Side-chain preferences of a nanobody directed at the sulfurtransferase TusA

The target, TusA, has the sequence: MRHVVDARGSFCPGPITELIKTYRKAQPGDEIELLATDPAAKSDVAAWAAKSKNEVVEVKEEQGYIRIVIRVTPKGG

The starting binder, a nanobody (VHH), has the sequence: QLQLVESGGGLVQAGGSMRLSCAASRNIDDILVGWHRQAPGKQRELVAKILYRSIDYADSVKGRFTISRDNTKNTVYLQMNSLKVEDTAVYYCAAEDLLLRRDYWGQGTQVTVSS

In silico complex, binder last:
Amino acid sequence: MRHVVDARGSFCPGPITELIKTYRKAQPGDEIELLATDPAAKSDVAAWAAKSKNEVVEVKEEQGYIRIVIRVTPKGG
Amino acid sequence: QLQLVESGGGLVQAGGSMRLSCAASRNIDDILVGWHRQAPGKQRELVAKILYRSIDYADSVKGRFTISRDNTKNTVYLQMNSLKVEDTAVYYCAAEDLLLRRDYWGQGTQVTVSS
Repeated sequence: MRHVVDARGSFCPGPITELIKTYRKAQPGDEIELLATDPAAKSDVAAWAAKSKNEVVEVKEEQGYIRIVIRVTPKGG
Repeated sequence: QLQLVESGGGLVQAGGSMRLSCAASRNIDDILVGWHRQAPGKQRELVAKILYRSIDYADSVKGRFTISRDNTKNTVYLQMNSLKVEDTAVYYCAAEDLLLRRDYWGQGTQVTVSS
């Protein structure tokens, strides 16, 4: 299942919080597509994914925003 | 458990500056940390929040207050400049683990701005 998170224009505190809230509801194997205009989004998502052991499968710079796709991995035991 | 200890409050003249610190008992790299304040007779309000490089401020403090963090010290700061009498409040440090849905609060520190 793919979850789409449109956080373009979001600042509370930015797209990373919306991503984490969606991740809470996601199942292993799901994808989360994040759309963001906040310039911190790329580095924040990368830092979060590395620490949480989730996979960044796409980062694409569009015109005026960035699209980031995360694959939810099984939560480690 | 996450314990939060605020420091740096006190009395300051209007137009002055003050720095608040919030020391956490463990690593807070992936924790949403913020400052809230409650003035006498008013509801508690968000002042600023930080997670990674993402920051949000209340409109009433934008341009005057700066939130920052030092992850090597597990500490979050609030630099308050151009203080106004309206900024008088008890300031609370708060941490929110968005993944585990757990909130933690400090005991608060009083900030009094005199004219």

Numbering is sequential along each chain, following no antibody scheme. The site on TusA comprises a loop bearing Cys12 and Pro13 and a helical surface, where nonpolar Ile16, Ile20, Ala47 and Trp48 lie alongside charged Arg24, Asp44 and Lys51. All structures and changes in binding are computed, not measured in the laboratory. Each variant is built on and compared with the best design so far, called the template.

(1) Y52F and R101L alter Tyr52 in CDR2, which lies against TusA's Ile16, Asp44, Ala47 and Trp48, and Arg101 in CDR3, which meets TusA's Arg24. The variant is predicted to bind more strongly and becomes the template. Phe52 and Leu101 keep the same partners, and binder Lys49 gains contact with target Cys12. Relief of repulsion between the two arginines is a plausible cause, although neither swap is tested alone.

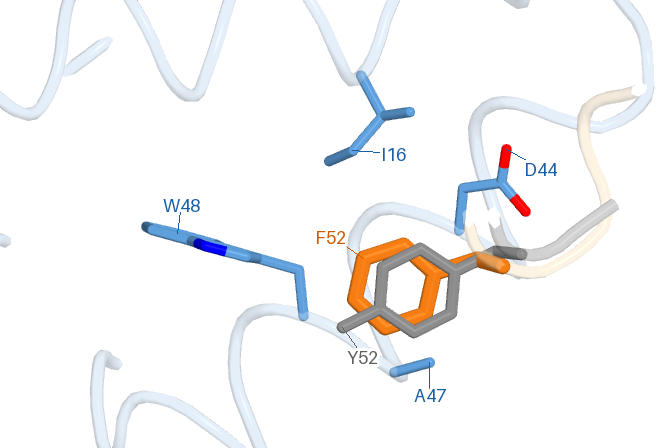
Y52F is shown among TusA's Ile16, Asp44, Ala47 and Trp48, with the old side chain gray, the new one orange and target residues blue. Throughout, dashed lines are the polar contacts of just the one model drawn; a bond that most other predictions lack is treated as absent in the text.

(2) R53Y replaces a CDR2 arginine that makes a backbone hydrogen bond to target Asp44. The model estimates that binding is about the same, so the template stays. Tyr53 keeps the bond, which apparently does not need the arginine side chain, and rests against TusA's Ser43 and Asp44. Elsewhere, contacts with the target's Cys12 and Pro13 shift, with losses that may offset any gain.

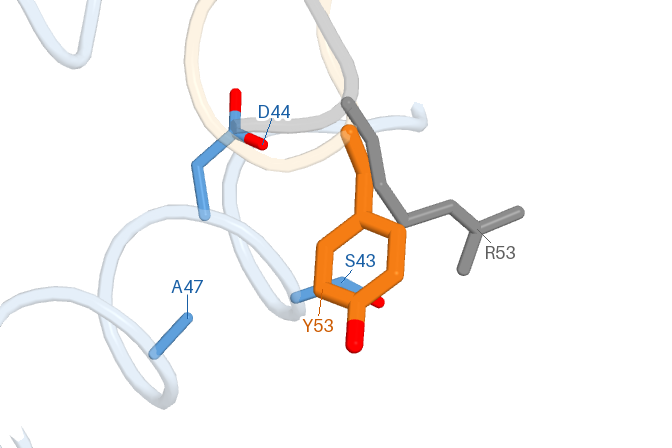
R53Y is shown beside TusA's Ser43, Asp44 and Ala47.

(3) S54Y and L98W enlarge Ser54 in CDR2, which touches target Pro13 and hydrogen-bonds to Asp44, and Leu98 in CDR3, which contacts target Thr17 and Ile20. With these swaps, the nanobody is predicted to bind far more loosely, and both are dropped. The model cannot place the variant reliably. Either ring could crowd the interface, and the serine's side-chain bond is presumably lost.

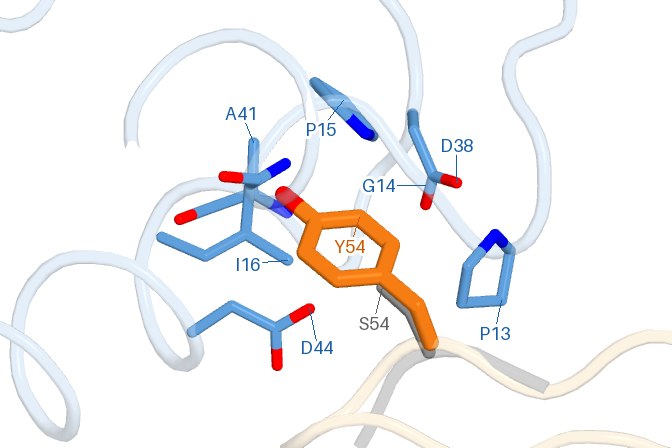
S54Y is overlaid on the template's pose near TusA's Pro13, Ile16 and Asp44.

(4) D56F replaces a CDR2 aspartate lying against target Pro13. The modelled hold on TusA tightens, and the swap joins the template. Phe56 covers both Cys12 and Pro13 of the target. An aromatic face likely suits these largely nonpolar residues better than a carboxylate, which is costly to withdraw from water.

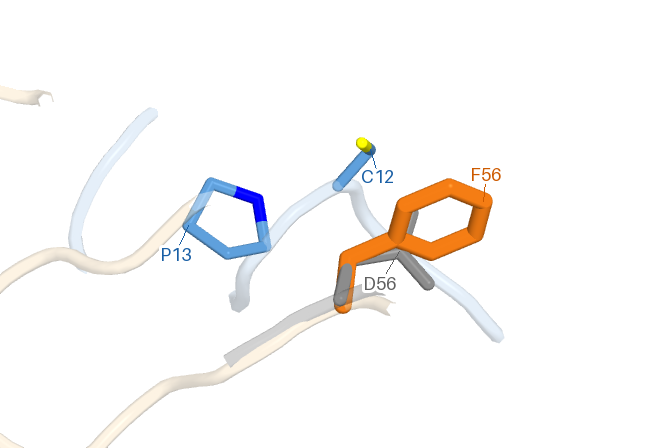
D56F is shown beside TusA's Cys12 and Pro13.

(5) S54L and L99D change the serine bonded to target Asp44 and a CDR3 leucine that leans on target Tyr23. Their predicted effect is to reduce binding greatly, so the template is retained. No dependable binding geometry emerges. Leucine cannot supply the serine's hydroxyl, and aspartate brings charge to a hydrophobic contact, so either could be responsible.

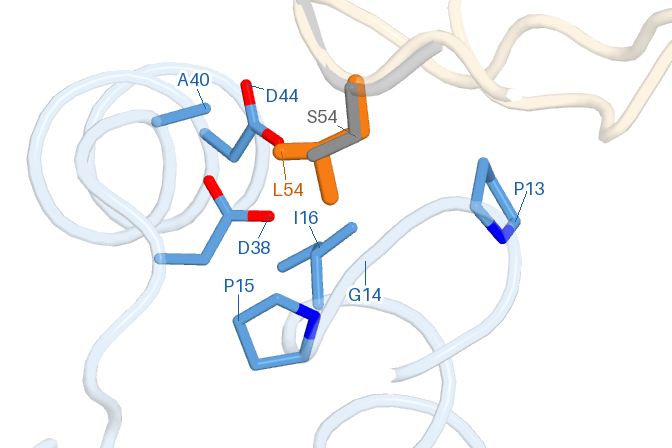
S54L is overlaid on the template's pose near TusA's Pro13, Ile16 and Asp44.

(6) L101H replaces the CDR3 leucine touching target Arg24. Once it is made, the computed interaction is roughly preserved, and the template keeps leucine. His101 only grazes that arginine, while binder Leu98 gains a backbone hydrogen bond to it. The two changes may balance, suggesting that position 101 does not strictly require leucine.

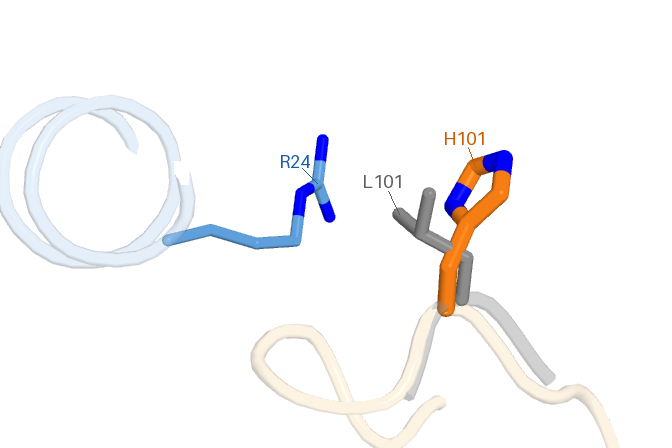
L101H is shown beside TusA's Arg24.

(7) F56Y adds a hydroxyl to the CDR2 ring over target Cys12 and Pro13, and L99I reshapes the CDR3 side chain against target Tyr23. The variant is expected to bind much less strongly and is set aside. Its position on TusA is too uncertain for contacts to explain why such conservative swaps cost so much, or which matters more.

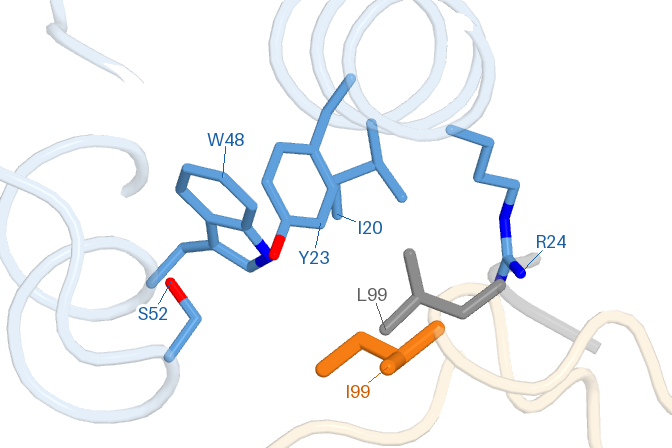
L99I is shown near TusA's Ile20, Tyr23, Arg24 and Trp48.

(8) F52N and L99Y replace the phenylalanine among target Ile16, Asp44, Ala47 and Trp48, and the leucine against target Tyr23. The model estimates sharply diminished binding, and neither swap is kept. The new contacts cannot be assigned with confidence. A small, polar asparagine may leave the hydrophobic patch uncovered, though the bulkier Tyr99 could also interfere.

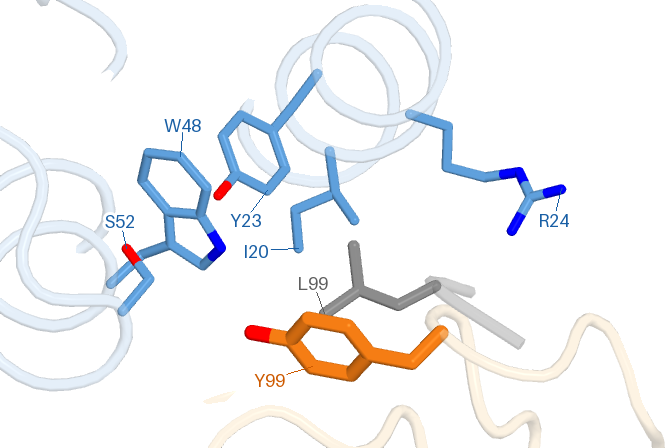
L99Y is overlaid on the template's pose near TusA's Ile20, Tyr23, Arg24 and Trp48.

(9) N27P and S54Y exchange two hydrogen-bonding residues, Asn27 in CDR1 and Ser54 in CDR2, whose target partners are Lys51 and Asp44 respectively. The resulting nanobody is expected to bind far more loosely, leaving the template unchanged. It finds no settled orientation. This second setback involving S54Y suggests that tyrosine fits poorly there, although proline could independently distort CDR1.

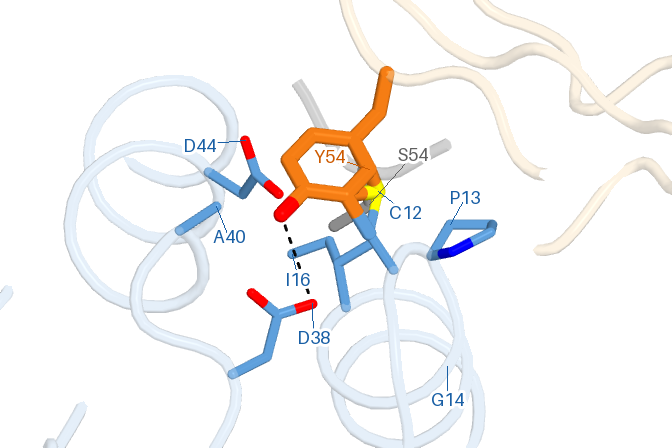
S54Y is shown near TusA's Cys12, Pro13 and Asp44.

(10) F52S, made alone, removes the CDR2 ring that meets target Ile16, Asp44, Ala47 and Trp48. The predicted hold loosens greatly, so Phe52 stays. The model yields no trustworthy complex. Here the loss belongs to a single position, which supports the inference that the ring anchors the binder by burying nonpolar surface that serine cannot cover.

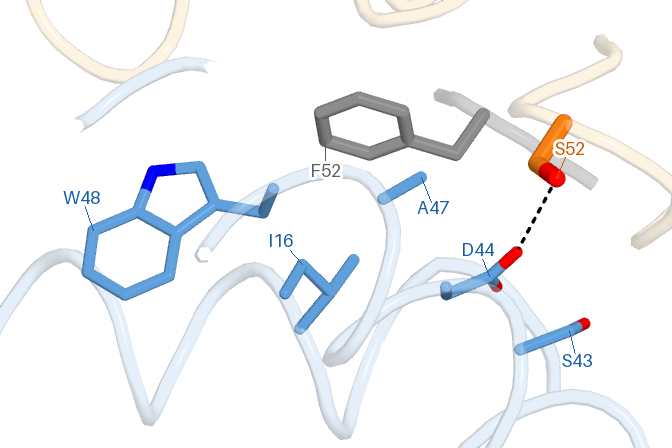
F52S is shown among TusA's Ile16, Asp44, Ala47 and Trp48.

(11) D29Y replaces the CDR1 aspartate that forms a salt bridge with target Lys51. Its computed effect is a large reduction in binding, and it is discarded. Tyr29 touches target Ala47 instead, and binder Asn27 also loses its hydrogen bond to the lysine. The new packing apparently cannot repay the loss of both polar interactions.

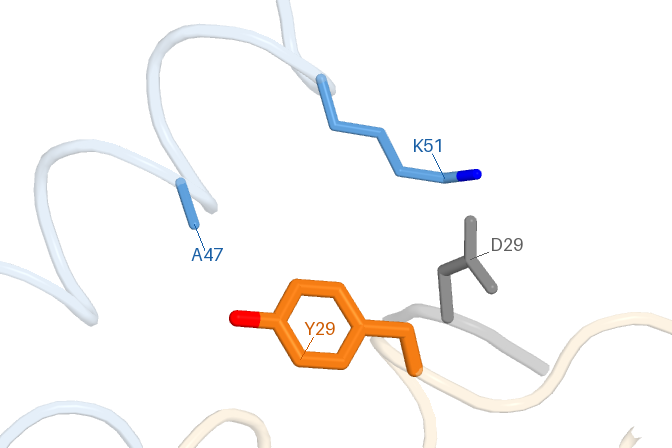
D29Y is shown beside TusA's Ala47 and Lys51.

(12) L51M changes a CDR2 leucine resting on target Ile16. Once it is made, the modelled interaction is weakened, and the template keeps Leu51. Methionine contacts target Ile20 instead. Since both side chains are hydrophobic, shape is the likely difference, with branched leucine fitting better than the longer, more flexible methionine.

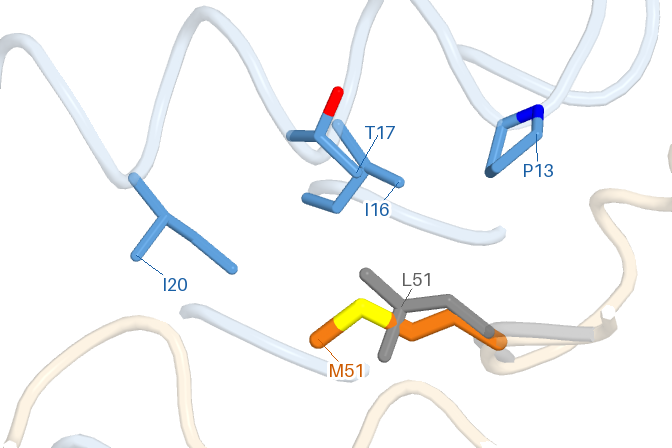
L51M is shown near TusA's Pro13, Ile16, Thr17 and Ile20.

(13) I55L and L98E alter a CDR2 isoleucine that just brushes target Pro13 and the CDR3 leucine against target Thr17. The variant is predicted to bind far less strongly and is not carried forward. Its placement is unresolved. Burying a glutamate where leucine sat may be costly, but a contribution from I55L cannot be excluded.

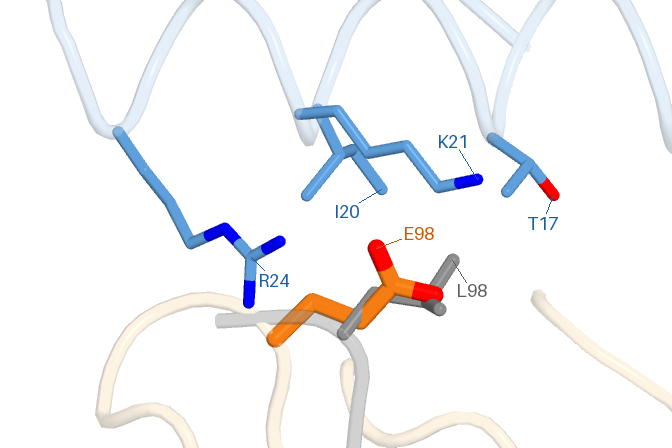
L98E is shown near TusA's Thr17, Ile20, Lys21 and Arg24.

(14) K49W and F52W put tryptophans in CDR2, where Lys49 contacts target Cys12 and Pro13, and Phe52 occupies the patch around target Trp48. The model estimates greatly diminished binding, and the template stands. No reliable arrangement is found. One or both indole rings may be too large, so aromatic character alone seems no guarantee of fit.

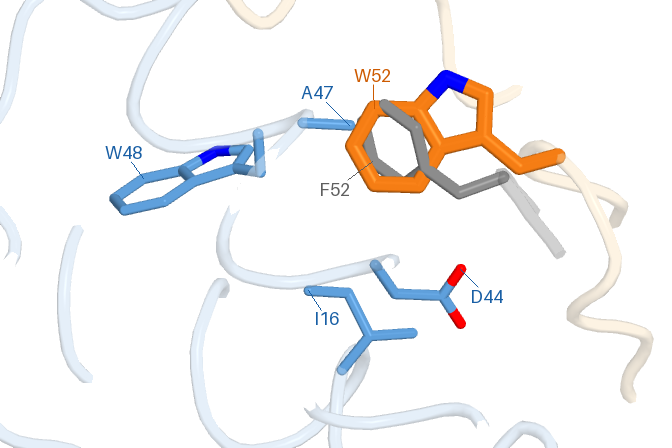
F52W is shown among TusA's Ile16, Asp44, Ala47 and Trp48.

(15) I50T in CDR2 and L100K in CDR3 replace residues that make no lasting contact with TusA. With both in place, the nanobody is predicted to bind much more loosely, and neither is adopted. Thr50 and Lys100 also lack steady target partners, so contacts do not explain the result. An indirect effect on loop shape is possible.

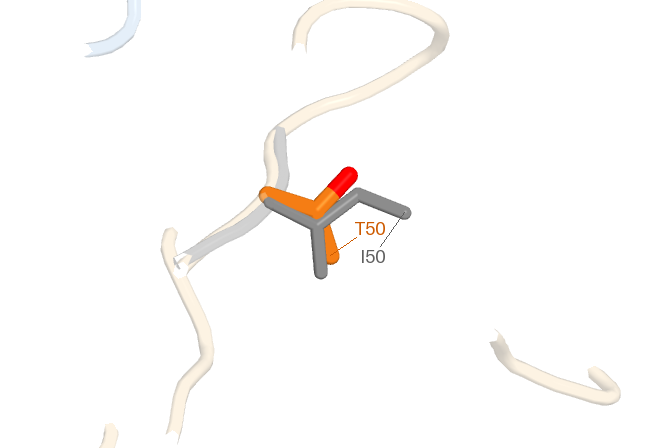
I50T is shown with no target residue close enough to be drawn.

(16) L32V shortens a CDR1 leucine touching target Pro13, and L100R replaces the CDR3 leucine that has no consistent target partner. The computed hold tightens, and both swaps enter the template. Val32 still touches the proline and Arg100 forms no stable contact with TusA, leaving the gain unexplained. Tolerance of a positive charge at position 100 hints that I50T was the more damaging swap in the preceding variant.

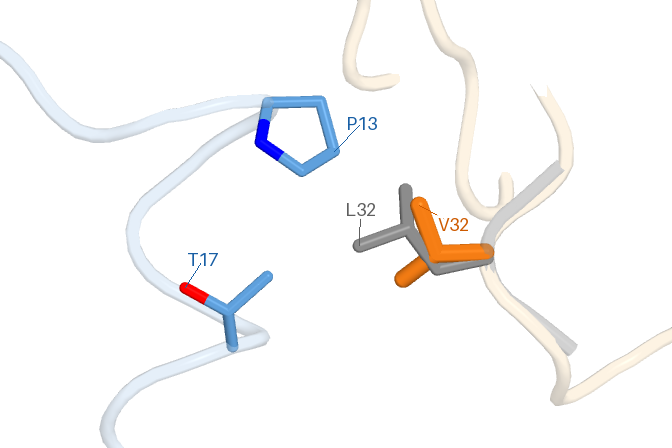
L32V is shown beside TusA's Pro13 and Thr17.

(17) L51D and R53L change the CDR2 leucine on target Ile16 and the arginine with a backbone bond to target Asp44. Their predicted effect is a steep reduction in binding, and both are rejected. The complex is too uncertain to read. Because position 53 tolerates tyrosine while position 51 suffers even with methionine, a charged Asp51 facing nonpolar surface is the likelier cause.

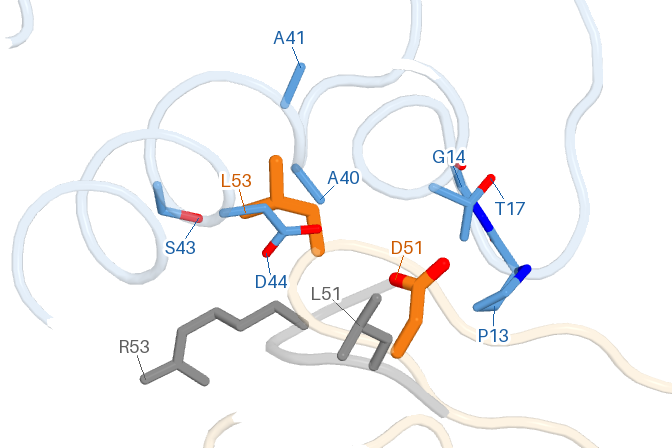
L51D and R53L are overlaid on the template's pose near TusA's Pro13, Thr17, Ser43 and Asp44.

(18) L98D and L101T replace the CDR3 leucines that meet target Thr17 and Arg24 respectively. Once they are made, the modelled interaction is severely undermined, and the template is kept. No credible docking results. Lost hydrophobic packing may be responsible, consistent with the earlier variant carrying an acid at position 98, though neither variant isolates that change.

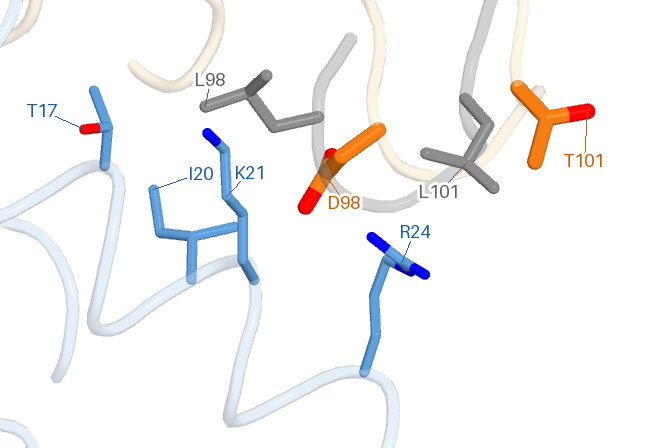
L98D and L101T are overlaid on the template's pose near TusA's Thr17, Ile20, Lys21 and Arg24.

The best design is variant 16, which carries L32V, Y52F, D56F, L100R and R101L. It is predicted to bind far better than the starting nanobody, with moderate confidence in the modelled interface.

Its sequence is: QLQLVESGGGLVQAGGSMRLSCAASRNIDDIVVGWHRQAPGKQRELVAKILFRSIFYADSVKGRFTISRDNTKNTVYLQMNSLKVEDTAVYYCAAEDLLRLRDYWGQGTQVTVSS

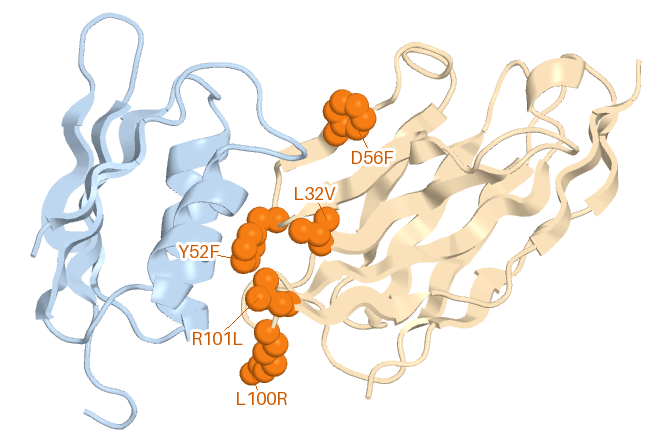
The final complex is shown with TusA pale blue, the binder pale orange and side chains that differ from the start as orange spheres.

The predictions favor a hydrophobic center in CDR2, with Phe52 on the patch formed by TusA's Ile16, Ala47 and Trp48, Leu51 against that same isoleucine, and Phe56 over TusA's Cys12 and Pro13. Binder Val32 and Lys49 also touch this loop. Polar contacts flank the center: the small Ser54 and a backbone bond from residue 53 engage target Asp44, while Asp29 and Asn27 hold target Lys51. In CDR3, the favored side chains are leucines at 98 and 99, facing TusA's Thr17 and Tyr23, and probably an uncharged residue at 101 beside TusA's Arg24.

The clearest changes to avoid, each tested alone, are serine at binder position 52, tyrosine at 29 and, less severely, methionine at 51. Paired swaps warn more tentatively against bulk at 54, acids at 51, 98 or 99, tryptophans at 49 and 52, and threonine at 50.